Q: The target is the RabBD domain of zebrafish Rab effector MyRIP: KLDLSGLSNNEAEHVLRVVQRDMQLRKKEEERLSEMKQELEEEGSRCLLLSKQQKFNEHCCIRCCSPFTFLLNPKRQCLDCHYNICKSCCSYSQSERGYICAACQKSRHLRTQSLEWFYNN

The starting minibinder is: MSETERERIERERKRKVLEGVIKYLKRLRLIAYFILAAGKDAFPEEYIQDIEELAEVIEMIERKLAKL

In silico complex, binder last:
Amino acid sequence: KLDLSGLSNNEAEHVLRVVQRDMQLRKKEEERLSEMKQELEEEGSRCLLLSKQQKFNEHCCIRCCSPFTFLLNPKRQCLDCHYNICKSCCSYSQSERGYICAACQKSRHLRTQSLEWFYNN
Amino acid sequence: MSETERERIERERKRKVLEGVIKYLKRLRLIAYFILAAGKDAFPEEYIQDIEELAEVIEMIERKLAKL
Repeated sequence: KLDLSGLSNNEAEHVLRVVQRDMQLRKKEEERLSEMKQELEEEGSRCLLLSKQQKFNEHCCIRCCSPFTFLLNPKRQCLDCHYNICKSCCSYSQSERGYICAACQKSRHLRTQSLEWFYNN
Repeated sequence: MSETERERIERERKRKVLEGVIKYLKRLRLIAYFILAAGKDAFPEEYIQDIEELAEVIEMIERKLAKL
């Protein structure tokens, strides 16, 4: 795939060292993203089980399982997954004017970091 | 085939090879820059060095291409 025949031996070796280093860094990043993806898959499985419990999410955060309370832990709805979540498990998005849970924030981030759109364009 | 025509064909072959290497390396640099700019990279200093090293070899090959 990479044809270095137009370069001297020293130049080709230099290019190969740089490319090999880049590949090692990318492998480290891929492993980090794979770990994050596995965490999201495990969270998704747990969330599915909890959502099948009648009325659980009406009273408890789907992410941390803490009960909602009127003043100290009010419920909020995630813009992406639509589950009820507590204040510690979400962040406010000013551009979208709503809350996004921690798991959906990771899912958005993982999609951006996967670089799949670079390779498909 | 004349010798001059053979020399032109070989020079153009080398040009295409070098242009391909440059395109490949520039793509690697762009990806590294994207990873760094996303702000969640666990290895920011290593990616800065990677971008700099890629730029160095790209410039080396560009100088060689300019002499063709």

A: Every structure and effect on binding here is computed rather than measured.

Q: Which way does affinity shift with alanine in place of the binder's Val17 and Leu28, and serine in place of Asp50?

A: Downward, by prediction. Ala17 still meets target Asp3, and position 28 remains marginal. Ser50 removes a like charge beside target Asp22 but gives up packing there and on target Leu25. That may outweigh the relief, though no mutation is isolated.

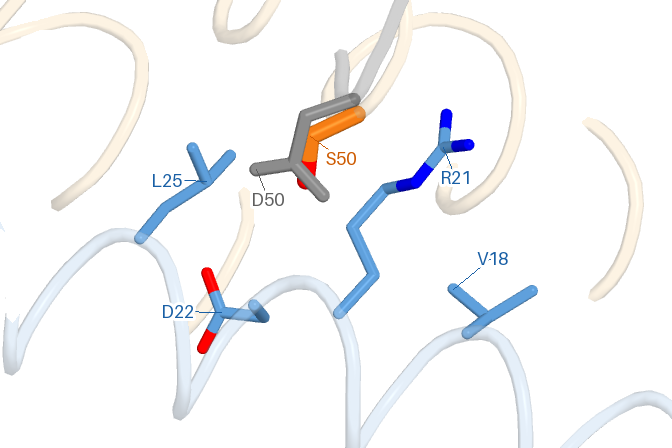
Serine in place of Asp50 near target Asp22 and Leu25, with the old side chain gray, the new orange and target residues blue. Each close-up shows one of several predicted models, with close polar atoms joined by dashes; the discussion ignores those that don't recur across predictions.

Q: I'm worried leucine in place of Ile35 might wreck binding. Should I be?

A: No, predicted binding is about the same. Leucine keeps target Leu115 and loses target Glu29. The starting design remains the current lead.

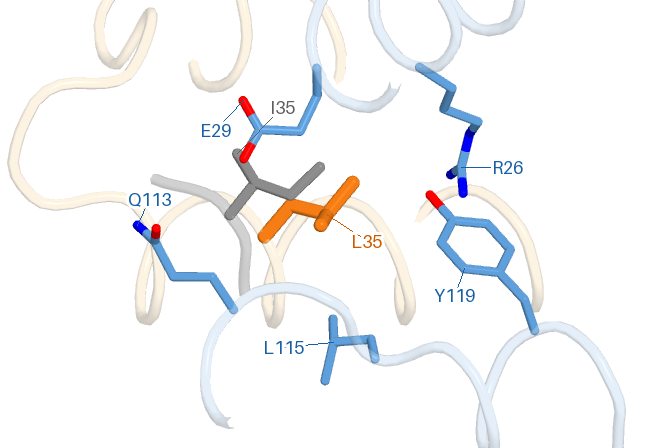
Leucine in place of Ile35, near target Glu29 and Leu115.

Q: Good or bad for binding: methionine in place of Phe34, asparagine in place of Lys40 and phenylalanine in place of Tyr47?

A: Good, in the model, and this becomes the current lead. Met34 trades target Thr112 for Trp117 while keeping Leu115 and Phe118, a hydrophobic patch suited to a flexible nonpolar chain. Asn40 leaves target His109 to hydrogen-bond with Glu29. Phe47 loses a hydrogen bond to target Leu25's backbone but rests against Leu25 and Glu29. Any of these could contribute.

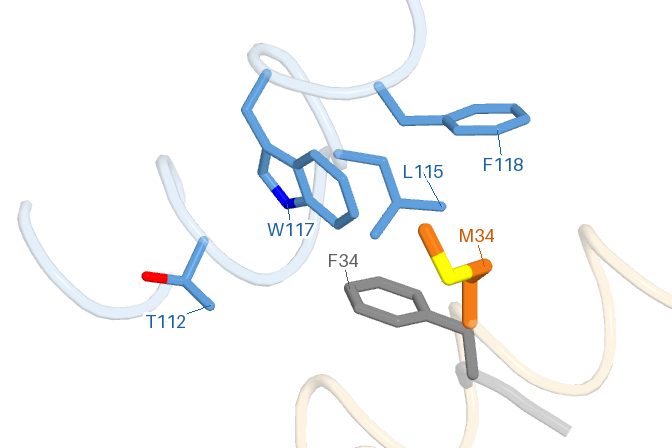
Methionine in place of Phe34, near target Leu115, Trp117 and Phe118.

Q: Could asparagine in place of Ile35 give a tighter hold?

A: Yes, a slightly tighter predicted hold, so it carries forward. Isoleucine lies against target Glu29, whereas asparagine only grazes Glu29, Gln113 and Leu115. A polar group may suit that charged neighbor better.

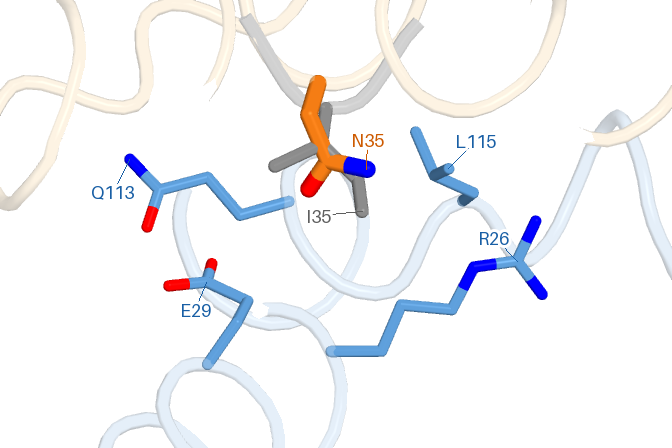
Asparagine in place of Ile35, near target Glu29, Gln113 and Leu115.

Q: Does lysine in place of Arg27 make a better binder?

A: No, predicted binding hardly differs, and the current lead stands. Arginine leans on target Phe118 while lysine finds no lasting partner, suggesting that contact is dispensable.

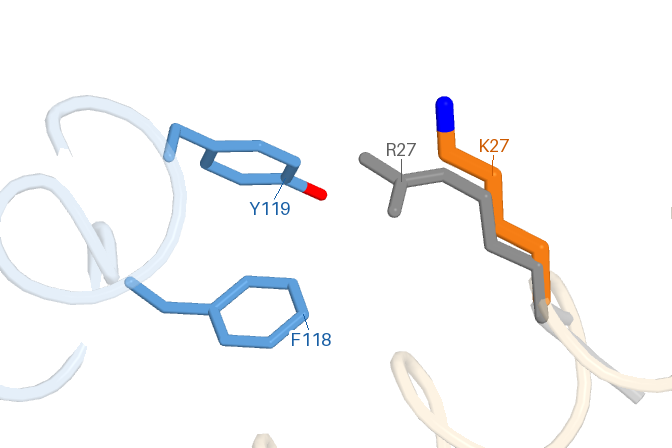
Lysine in place of Arg27, near target Phe118 and Tyr119.

Q: Where does affinity go with alanine in place of Val17, aspartate in place of Glu53 and valine in place of Ile61?

A: It is expected to stay level, so none is kept at this step. The shorter side chains still reach the target: Ala17 meets its Asp3, Asp53 salt-bridges its Arg21, and Val61 touches its Leu7.

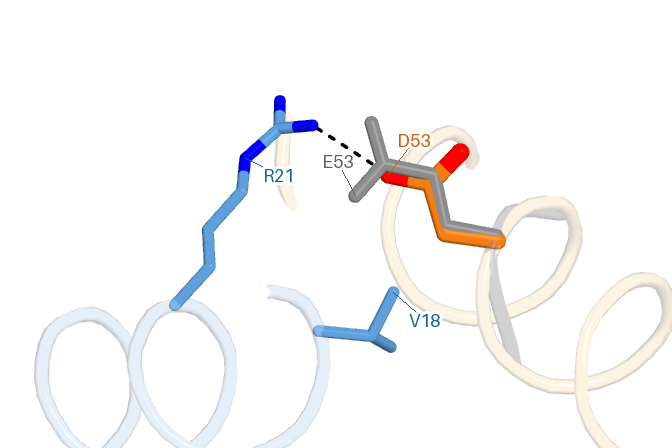
Aspartate in place of Glu53, near target Val18 and Arg21.

Q: Should I worry about glutamine in place of Ala38?

A: A little: binding is predicted to worsen slightly, so alanine stays. Glutamine keeps target Thr112 and exchanges Gln113 for Leu115 and Trp117, perhaps poor company for a polar amide.

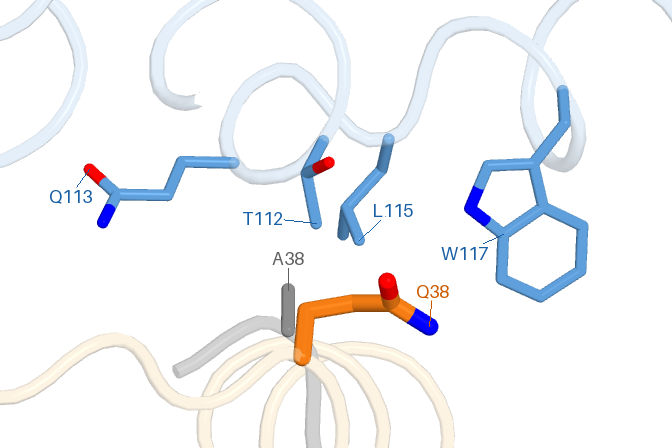
Glutamine in place of Ala38, near target Thr112, Leu115 and Trp117.

Q: Good or bad: glutamate in place of Lys14, glutamine in place of Ile31, alanine in place of Met34 and leucine in place of Phe47?

A: Bad for predicted binding, and all are dropped. Gln31 hydrogen-bonds to target Arg26 and Asn121 but abandons Phe118 and Tyr119. Ala34 meets target Asn120 instead of the hydrophobic patch, Leu47 loses target Glu29, and Glu14 only brushes target Gly6. Lost nonpolar contact is a plausible cause.

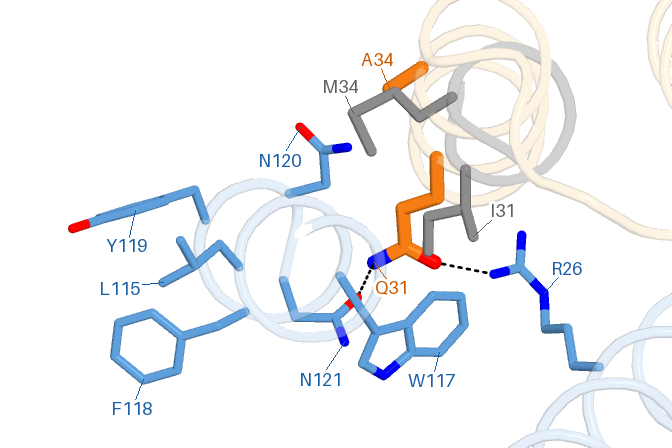
Glutamine in place of Ile31 and alanine in place of Met34, near target Arg26, Trp117 and Phe118.

Q: Could serine in place of Asn40 tighten the hold?

A: No, the modelled hold is looser, and asparagine stays. Its hydrogen bond from the binder's loop to target Glu29 disappears, and serine, perhaps too short, finds no stable replacement.

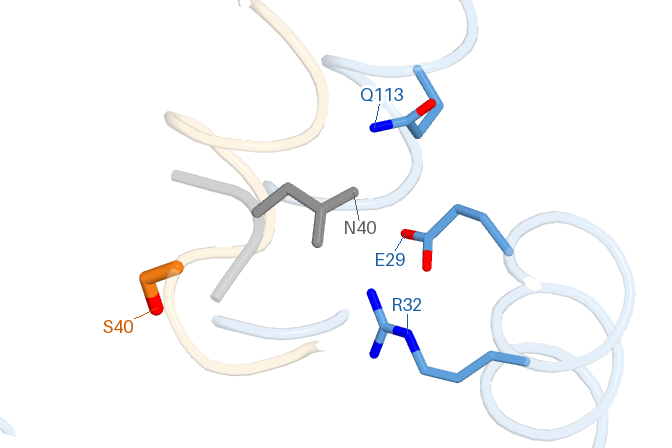
Serine in place of Asn40, near target Glu29 and Arg32.

Q: Is the binder better with proline in place of Leu28, leucine in place of Met34, serine in place of Asp50 and aspartate in place of Glu53?

A: No, it is predicted to be far worse and is set aside. The model cannot place it reliably, so contacts cannot be compared. Proline, lacking a backbone amide hydrogen, may disrupt the first helix where leucine meets target Asp22.

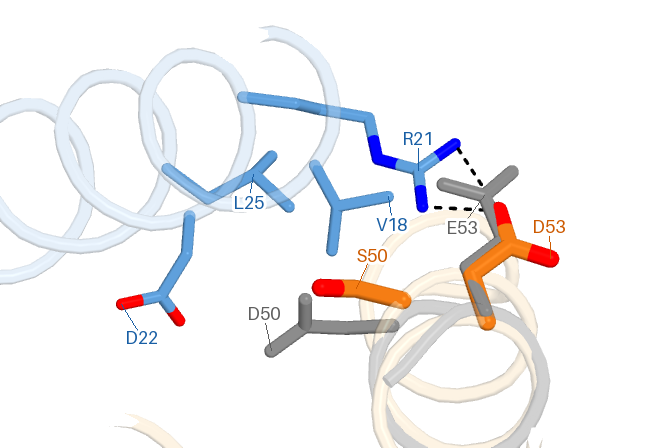
Aspartate in place of Glu53 and serine in place of Asp50, with target Arg21 and Asp22.

Q: Which way does affinity move with asparagine in place of Lys14, lysine in place of Leu28 and phenylalanine in place of Leu54?

A: Neither way, by prediction, so the current lead holds. Asn14 withdraws from target Gly6, and Lys28 swaps contact with target Asp22 for a like charge near Arg26. Phe54 keeps target Val18 and adds Asp22, possibly compensating.

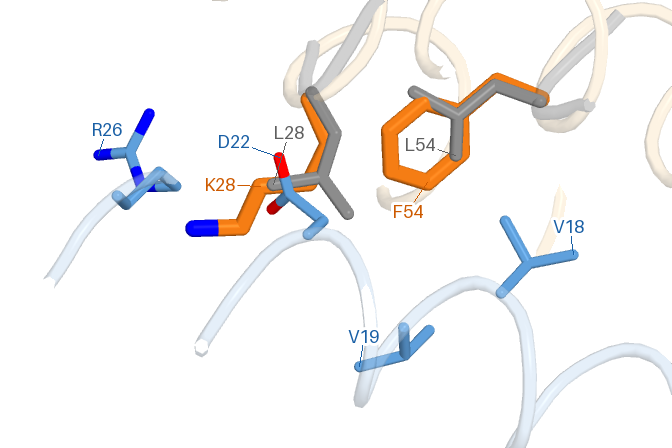
Lysine in place of Leu28 and phenylalanine in place of Leu54, near target Val18, Asp22 and Arg26.

Q: Should I fear for binding with asparagine in place of Val17, valine in place of Asn35 and aspartate in place of Phe43?

A: Yes, it is predicted to worsen, and none is retained. Asn17 gains hydrogen bonds to target Asp3 and Ser5, and position 35 stays peripheral. Asp43 salt-bridges target Lys28, but that probably cannot replace a ring spanning the target's Leu25, Lys28, Glu29 and Arg32.

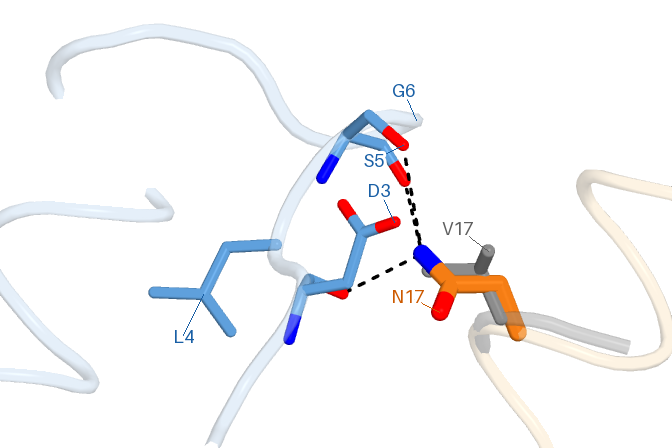
Asparagine in place of Val17, near target Asp3 and Ser5.

Q: Good or bad: leucine in place of Val21, histidine in place of Ile61 and asparagine in place of Lys64?

A: Bad, in the model, so the current lead remains. The binder sits differently, and Leu21 loses valine's fit against target Leu2 and Leu4. His61 adds a hydrogen bond to target Glu11, but uncharged Asn64 forfeits the salt bridge there and contact with target Leu7.

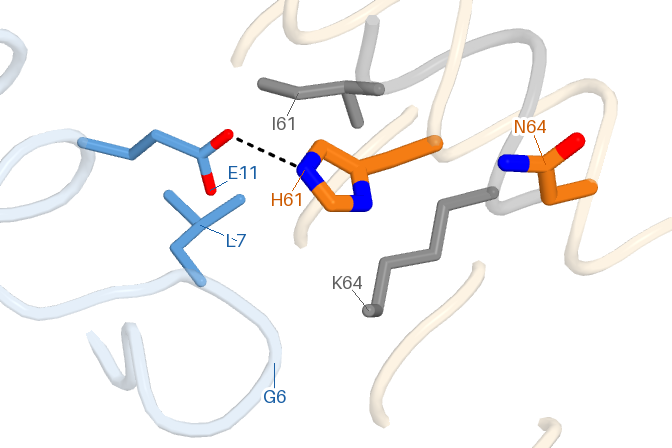
Histidine in place of Ile61 and asparagine in place of Lys64, near target Leu7 and Glu11, with the old binder overlaid on the new pose.

Q: Could phenylalanine in place of Lys14, tryptophan in place of Leu28 and methionine in place of Leu54 strengthen the hold?

A: No, the computed hold is far looser, and they are discarded. Phe14 spreads from target Gly6 to Ser5 and Leu7, Trp28 leaves target Asp22 for Arg26 and Glu116, and Met54 scarcely reaches target Val18. The binder shifts, perhaps from added bulk, and its Val17 and Leu18 lose contacts with the target's N-terminal loop.

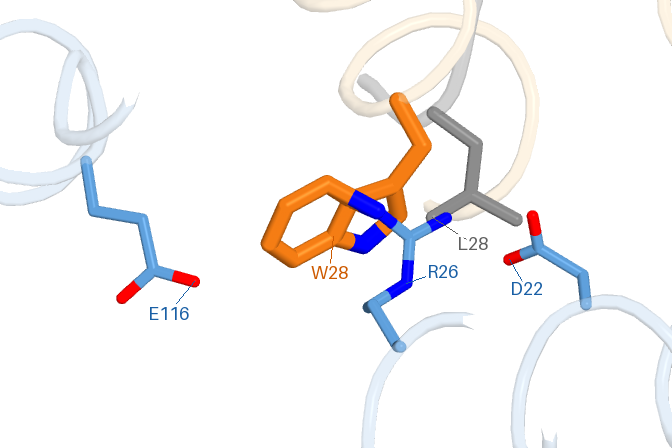
Tryptophan in place of Leu28, near target Arg26 and Glu116, with the old binder overlaid on the new pose.

Q: Does the binder improve with lysine in place of Asn35, serine in place of Asn40, aspartate in place of Glu53 and valine in place of Ile61?

A: Yes, slightly, by prediction, making this the current lead. Lys35 lies along target Glu29 and Leu115 and hydrogen-bonds to Gln113's backbone, all residues asparagine only skims. Ser40, unfavorable alone, now hydrogen-bonds to target Arg32, perhaps affordable because lysine takes over at target Glu29. Asp53 and Val61 preserve their main contacts.

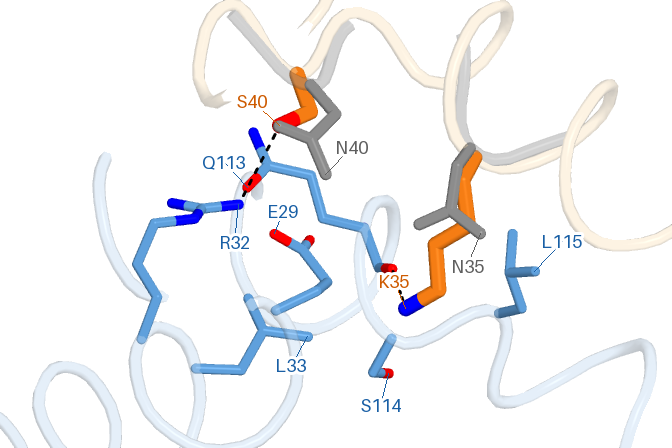
Lysine in place of Asn35 and serine in place of Asn40, near target Glu29, Arg32 and Gln113.

Q: Which way does affinity shift with alanine in place of Leu28, leucine in place of Met34, glutamate in place of Ile48 and arginine in place of Lys64?

A: Upward, in the model, and all carry forward. Leu34 keeps the hydrophobic patch, and Arg64 keeps target Leu7 and the Glu11 salt bridge. Ala28 recedes from target Asp22 and Arg26, while position 48 has no lasting contact either way. These contacts do not explain the gain.

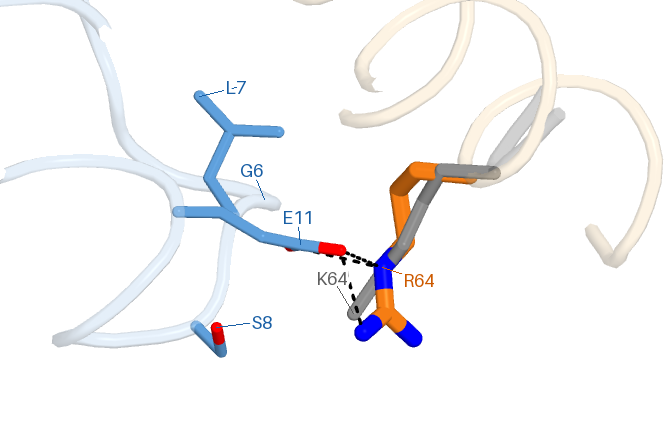
Arginine in place of Lys64, near target Leu7 and Glu11.

Q: Which design ranks best overall?

A: The one from that step, with a confidently modelled interface and predicted binding far better than the start: MSETERERIERERKRKVLEGVIKYLKRARLIAYLKLAAGSDAFPEEFEQDIEDLAEVIEMVERRLAKL

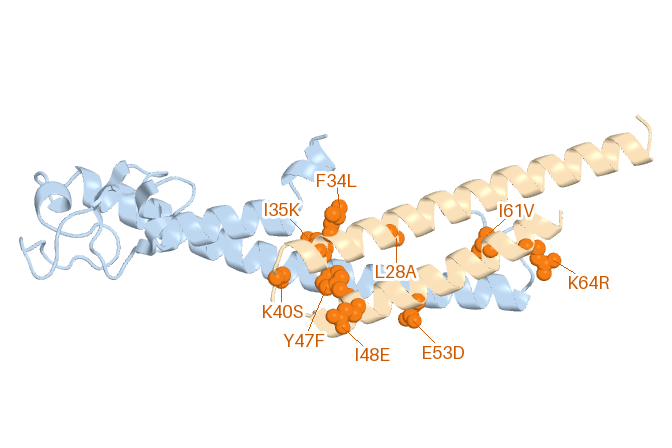
The final complex, with the target pale blue, the binder pale orange and side chains differing from the start as orange spheres.

Q: What does this target want from a binder?

A: The predictions favor nonpolar side chains on the binder's first helix: Leu18 and Val21 against the target's N-terminal loop, and Ile31 with leucine or methionine at 34 against its patch around Phe118. Small Ala38 is mildly preferred over glutamine.

Around the binder's loop, they favor aromatic Phe43 and Phe47 over target Leu25, and a polar partner for target Glu29, either Asn40 or Lys35 accompanied by Ser40. On the second helix, they favor nonpolar residues at 54, 57 and 61, an acid at 53 for target Arg21 and a base at 64 for target Glu11.

They disfavor serine at 40 on its own. Proline or tryptophan at 28, alanine at 34 and polar replacements at 31 or 43 also look best avoided, though that evidence comes from combined mutations.